# Side-chain substitutions in a minibinder for an HxlR family regulator

The target was a bacterial HxlR family transcriptional regulator.

Target sequence: MPKSYSCPVELTVDVVGGRWRTVLLAHLKEGVHRYGELRRLTPGISEKMLSQRLRELEADGLISRKDLGTVPPHVEYDLTDEGRSLTPVLQALYDWGVARAERTGVSIDVP

Starting minibinder: SLYEEFKSFLFEEGGSYEETKDRLYDILDKLAVQADEAEKKGEDPKPLWDAFDGFAALLRAMIEAHAKQ

Modelled complex:
């Protein structure tokens, strides 16, 4: 059954929301491209969860995967044009998070 | 086999801790993609997920051992 939405924000949350998708998109926006780097920068995610989230984002057309075919292997992810169109949204989330953390004394532990 | 080729890859000369860790992460990514592709073709993905789990456990043990140095 096709999914429908009563509000565009619900669509946006379905696409980029959830525990890890937004953070992964933000790292890709900042130029992080390797699976191992993404894993290191997202403490608490399991390797299977990371793999699953990357597959979902690729299936939604927000990221692309490039296997460079080298020995040793080298795989990179990047935002697609549609994924990059989320940049203002991702920046707004980051900016609001910074301001809230400063206001409330919440600690942001950069890995 | 593909699994055996990945194992020999991990232990090739020139592997610093960081390089070996990067190799393991890339191997996990490739196994997950191949498991997904196998499922789409109607093939059993279980051997690929078993290999994934094995390399993930090795990676975690390697990280833990390194952290104790």
């Amino acid at each position: 059954m096709p999914k429908s939405y009563s509000c565009p924000v619900e669509l946006t949350v379905d696409v980029v929301g959830g525990r890890w998708r937004t953070v992964l998109l933000a790292h890709l926006k900042e130029g992080v491209h390797r699976y191992g780097e993404l894993r290191r920068l997202t403490p608490g995610i399991s390797e299977k969860m990371l793999s699953q989230r990357l597959r979902e984002l690729e299936a939604d057309g927000l990221i692309s995967r490039k296997d460079l075919g080298t020995v040793p292997p080298h795989v990179e992810y990047d935002l697609t044009d549609e994924g990059r169109s989320l940049t203002p949204v991702l920046q707004a989330l980051y900016d609001w998070g910074v301001a809230r953390a400063e206001r409330t004394g919440v600690s942001i532990d950069v890995p | 086999s593909l699994y055996e080729e990945f194992k020999s890859f991990l232990f090739e000369e020139g592997g610093s801790y960081e390089e070996t860790k990067d190799r393991l992460y890339d191997i996990l990514d490739k196994l997950a993609v191949q498991a997904d592709e196998a499922e789409k073709k109607g093939e059993d993905p279980k051997p690929l997920w078993d290999a994934f789990d094995g390399f993930a456990a090795l990676l975690r043990a390697m990280i833990e051992a390194h952290a104790k140095q």

All structures and effects on binding described here were predicted by computer rather than measured.

## 1. D29E

The first candidate lengthened D29, in the binder's second helix, by one methylene group. The aspartate had packed against target Y35 and Y77, hydrogen-bonded to Y77 and formed a salt bridge with R65. Computed binding went down, and the candidate could not be placed reliably. Since the charge was preserved, the site probably required the shorter reach of aspartate.

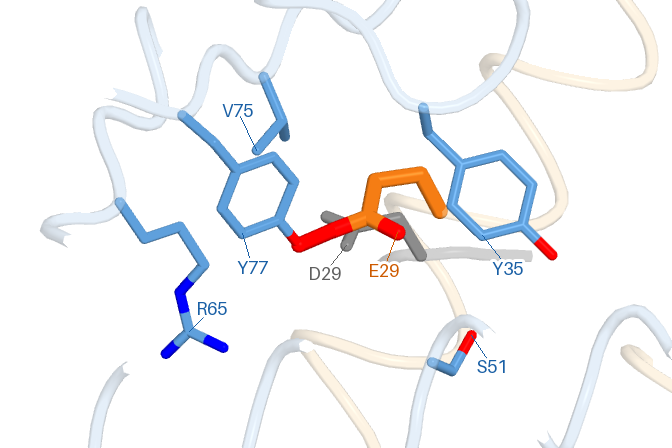
D29E is shown with target Y35, R65 and Y77, with the old side chain gray, the new one orange and target residues blue. Only one of the repeated predictions is pictured each time, with dashes for its possible hydrogen bonds; the discussion ignores those that don't recur across predictions.

## 2. D36N and F52Y

Binder D36, in helix 2, had only grazed target R55, while F52, in helix 3, lay against target E47 and K48. One lost its charge and the other gained a hydroxyl. Predicted affinity decreased, and no dependable pose emerged. Either substitution could have been responsible.

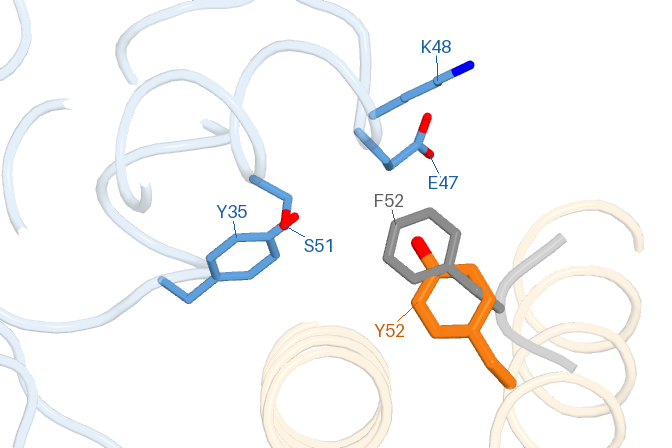
F52Y is shown with target E47, K48 and S51.

## 3. Y25D and F52W

This candidate replaced binder Y25, which rested on target Y35, G36 and R39, with aspartate, and enlarged F52 beside target E47 and K48. The pair was computed to be unfavorable, leaving the binding mode uncertain. Lost aromatic packing and crowding by tryptophan were both plausible causes.

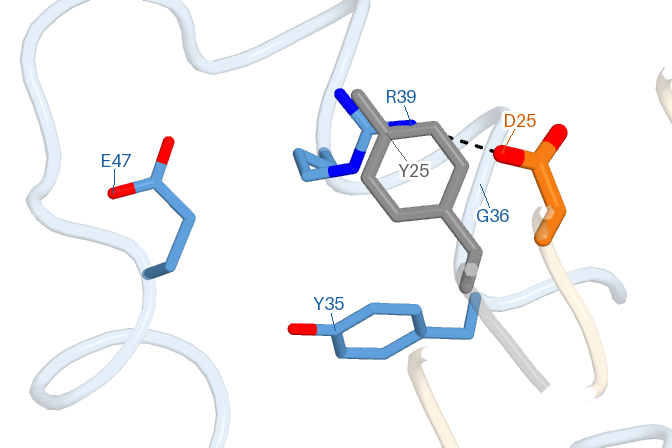
Y25D is shown with target Y35, G36 and R39.

## 4. L28F

Binder L28, which packed on target E47 from helix 2, became phenylalanine. Predicted affinity was essentially unchanged. The ring reached Y35 as well as E47. Elsewhere, binder D22 paired with target R40, and binder K30 lost contact with target V75. These changes brought no net benefit, so the starting design remained the reference.

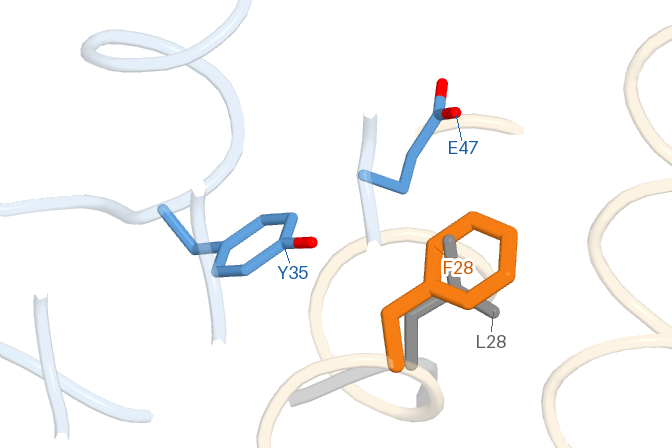
L28F is shown with target Y35 and E47.

## 5. K30Q

Binder K30 formed a salt bridge with target D67 and packed on P73 and V75. With glutamine in its place, computed binding held steady. Q30 merely brushed target R65, D67 and P73, suggesting that the lysine's ion pair contributed little. The substitution was not retained.

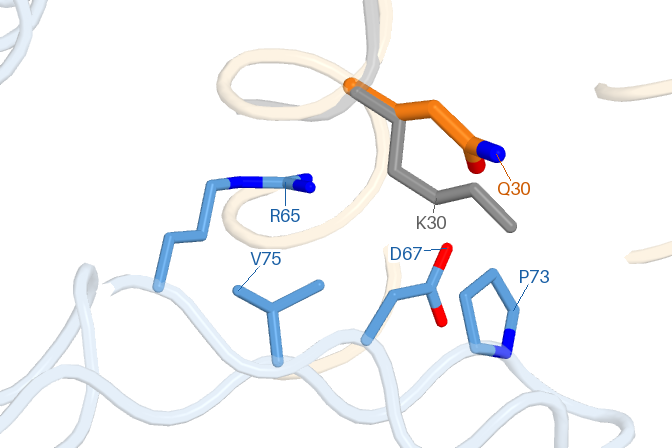
K30Q is shown with target R65, D67, P73 and V75.

## 6. D29R

Here the charge was reversed at binder D29, the partner of target Y35, R65 and Y77. The result was a predicted loss, with no trustworthy pose. A long cation would be expected to repel R65 and fit poorly where even glutamate had been unfavorable.

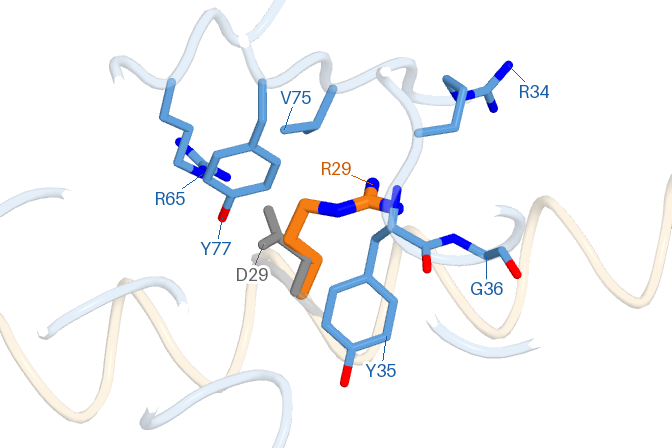
D29R, superimposed on the reference pose, is shown with target Y35, R65 and Y77.

## 7. F9Y

A hydroxyl was added to F9, in binder helix 1, which lay against V71 and P72 of a target loop. The change was computed to be neutral and was set aside. Tyrosine kept both contacts and added P73, while binder K30 lost target V75. The loop apparently accommodated either ring.

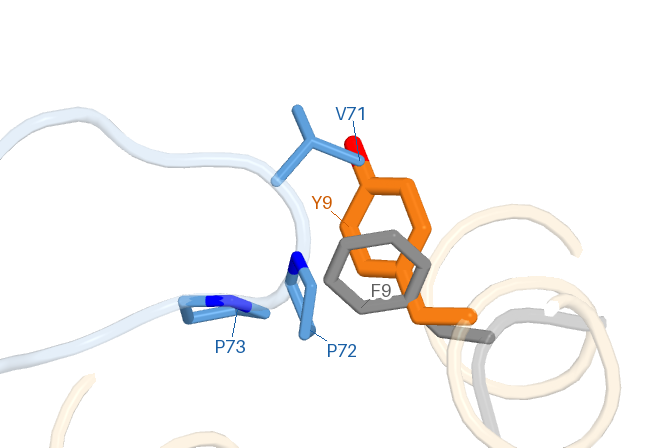
F9Y is shown with target V71, P72 and P73.

## 8. R23E

Binder R23, in helix 2, packed on target P72 and was exchanged for glutamate. Predicted affinity rose sharply, and this candidate became the reference.

E23 still touched P72 and formed no salt bridge. Binder E5 gained packing on target P73, and binder D26 on V75. The target face carried many basic residues, including R34, R39, R40 and R65, so replacing a cation may have relieved repulsion and let the binder settle against the loop.

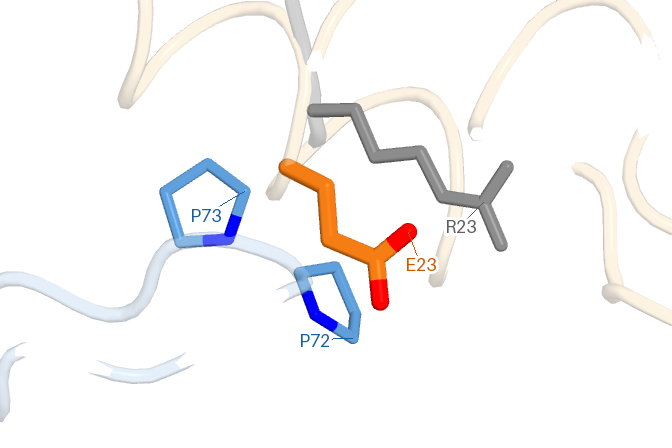
R23E is shown with target P72 and P73.

## 9. L28F with E23 present

Phenylalanine was tried again at binder L28, which in the new reference touched both target Y35 and E47. Computed binding went down steeply, and the pose became uncertain. The same substitution had been neutral earlier. Perhaps leucine now filled the available space, leaving no room for a ring.

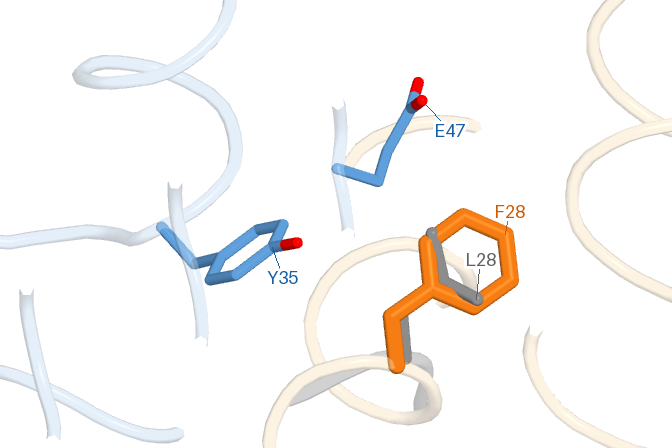
L28F is shown with target Y35 and E47.

## 10. E5D and F52Y

This candidate shortened binder E5, which touched target P73, and added a hydroxyl to F52, now packed on target E47, K48 and S51. A large predicted loss followed, without a reliable complex. Both candidates containing Y52 had lost predicted affinity, which cast suspicion on the hydroxyl, although each carried a second substitution.

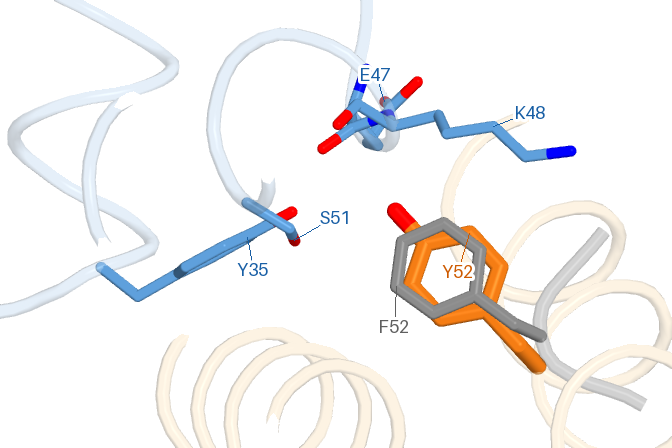
F52Y, superimposed on the reference pose, is shown with target E47, K48 and S51.

## 11. E23V

Binder E23, resting on target P72, was replaced by uncharged valine. Predicted affinity hardly moved, and the reference kept glutamate. V23 maintained the P72 contact. Binder K30 took up packing on target P73 as E5 lost it, and the salt bridge from binder R60 to target E47 disappeared. The earlier gain therefore probably owed more to removing arginine than to adding a negative charge.

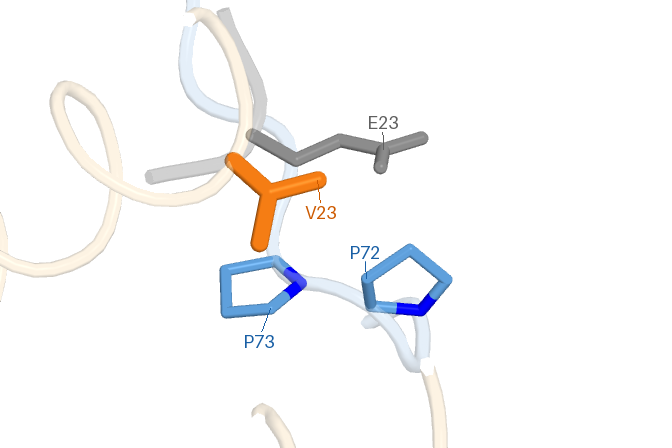
E23V is shown with target P72 and P73.

## 12. F52N

Binder F52, packed on target E47, K48 and S51, became a small, polar asparagine. This was computed to be strongly unfavorable, and no credible pose was found. As the only substitution made alone at this position, it gave the clearest evidence that the phenyl ring mattered, probably by covering the aliphatic portions of E47 and K48.

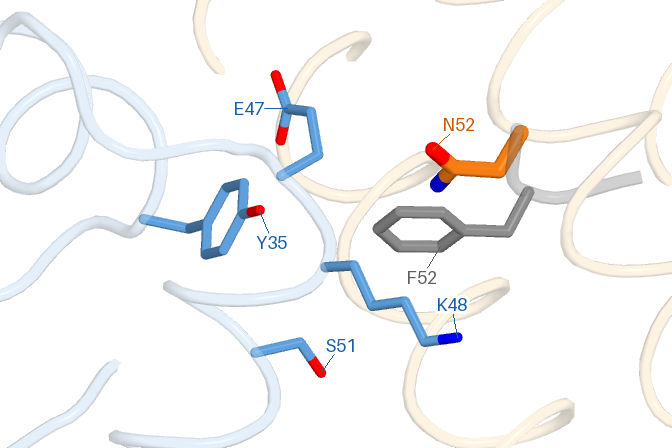
F52N is shown with target E47, K48 and S51.

## 13. F9V and E23M

Binder F9, which no longer touched the target consistently, became valine, and E23, on target P72, became methionine. Computed binding stayed about level, and neither substitution was kept. V9 reached target P73, and M23 preserved the P72 contact, consistent with position 23 accepting uncharged side chains.

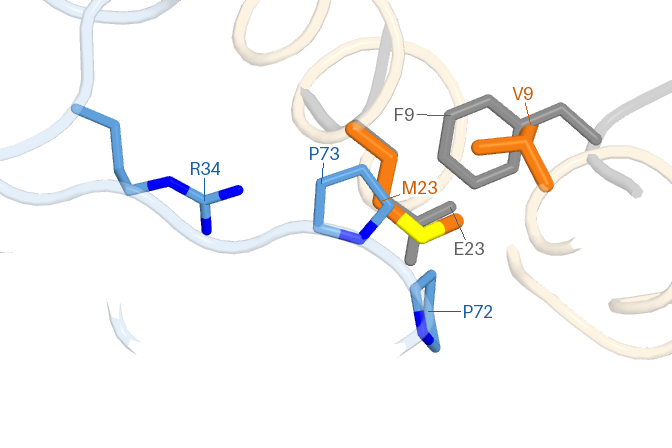
E23M and F9V are shown with target R34, P72 and P73.

## 14. E23L and D29V

Two binder carboxylates became hydrophobic: E23, beside target P72, and D29, which engaged target Y35, R65 and Y77. Predicted affinity fell markedly, and the binder's placement was unresolved. D29V was the likelier cause, since valine could form neither the salt bridge nor the hydrogen bond, and position 23 had tolerated other nonpolar residues.

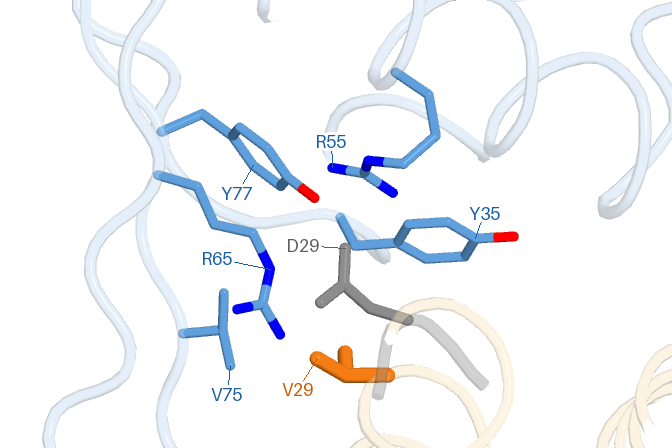
D29V, superimposed on the reference pose, is shown with target Y35, R65 and Y77.

## 15. S8A and K21E

Neither binder S8, in helix 1, nor K21, in helix 2, had a persistent target contact. They became alanine and glutamate, respectively. Predicted affinity increased, and both substitutions entered the reference.

E21 and the neighboring binder D22 each formed a salt bridge with target R40, while binder E5 lost contact with target P73. A8 stayed clear of the target. Charge complementarity at R40 was a plausible explanation, though alanine might also have stabilized its helix, and the two effects were not separated.

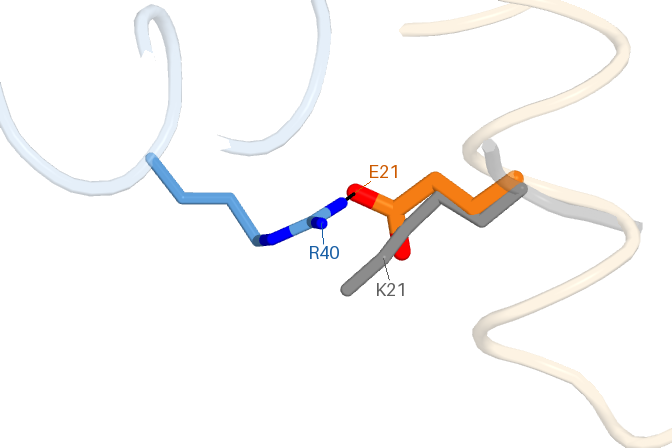
K21E is shown with target R40.

## 16. F9I

Binder F9, still without a stable target contact, was changed to isoleucine. Computed binding went up, and the substitution was retained. I9 packed on target P72 and P73, while binder R60 lost its packing on target E47 but kept the salt bridge. Isoleucine may have fitted the proline pair better than the aromatic rings or the shorter valine, although tyrosine and valine had been tested in other backgrounds.

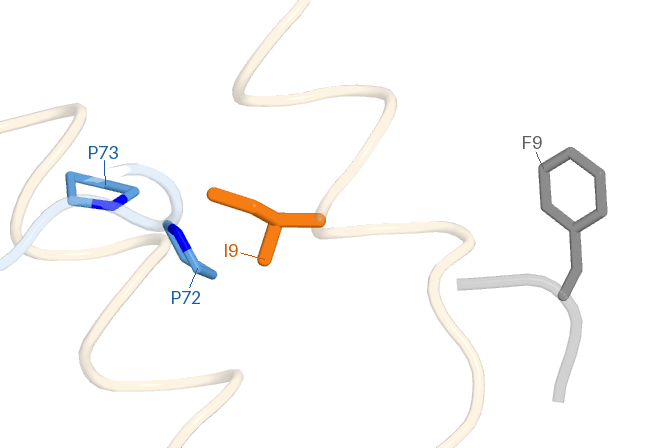
F9I is shown with target P72 and P73, with the earlier binder superimposed on the candidate's pose.

## The resulting design

The best design carried S8A, F9I, K21E and R23E. Its predicted affinity was far above that of the starting minibinder, and its interface was modelled with confidence.

Final sequence: SLYEEFKAILFEEGGSYEETEDELYDILDKLAVQADEAEKKGEDPKPLWDAFDGFAALLRAMIEAHAKQ

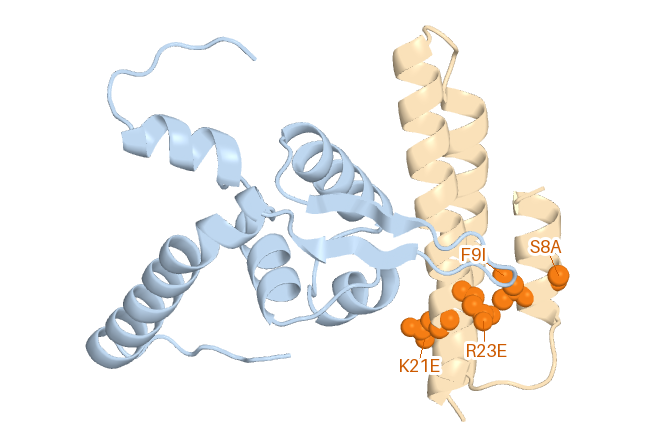
The final complex is shown with the target pale blue, the binder pale orange and the side chains that differ from the start as orange spheres.

## What the target favored

The predictions favored a binder whose second helix presented carboxylates to the target's arginines: E21 and D22 to R40, D26 to R34, and D29 to R65. Position 29 appeared to need aspartate specifically, with its hydrogen bond to target Y77. At position 23, against target P72, avoiding arginine seemed to matter most, as glutamate, valine and methionine performed similarly.

For packing, the predictions favored binder I9 on target P72 and P73, L28 beside target E47, and F52 across target E47, K48 and S51. Binder Y25 covered target Y35, G36 and R39, though it was never varied alone. Binder D53 paired with target K48 and R60 with target E47, but neither was substituted, and the ion pair at binder K30 appeared dispensable.

The computed results argued against lengthening or reversing the charge of D29, putting a small polar residue at 52, or enlarging L28 once E23 was present. Tyrosine or tryptophan at 52 was also suspect, on evidence from paired substitutions only.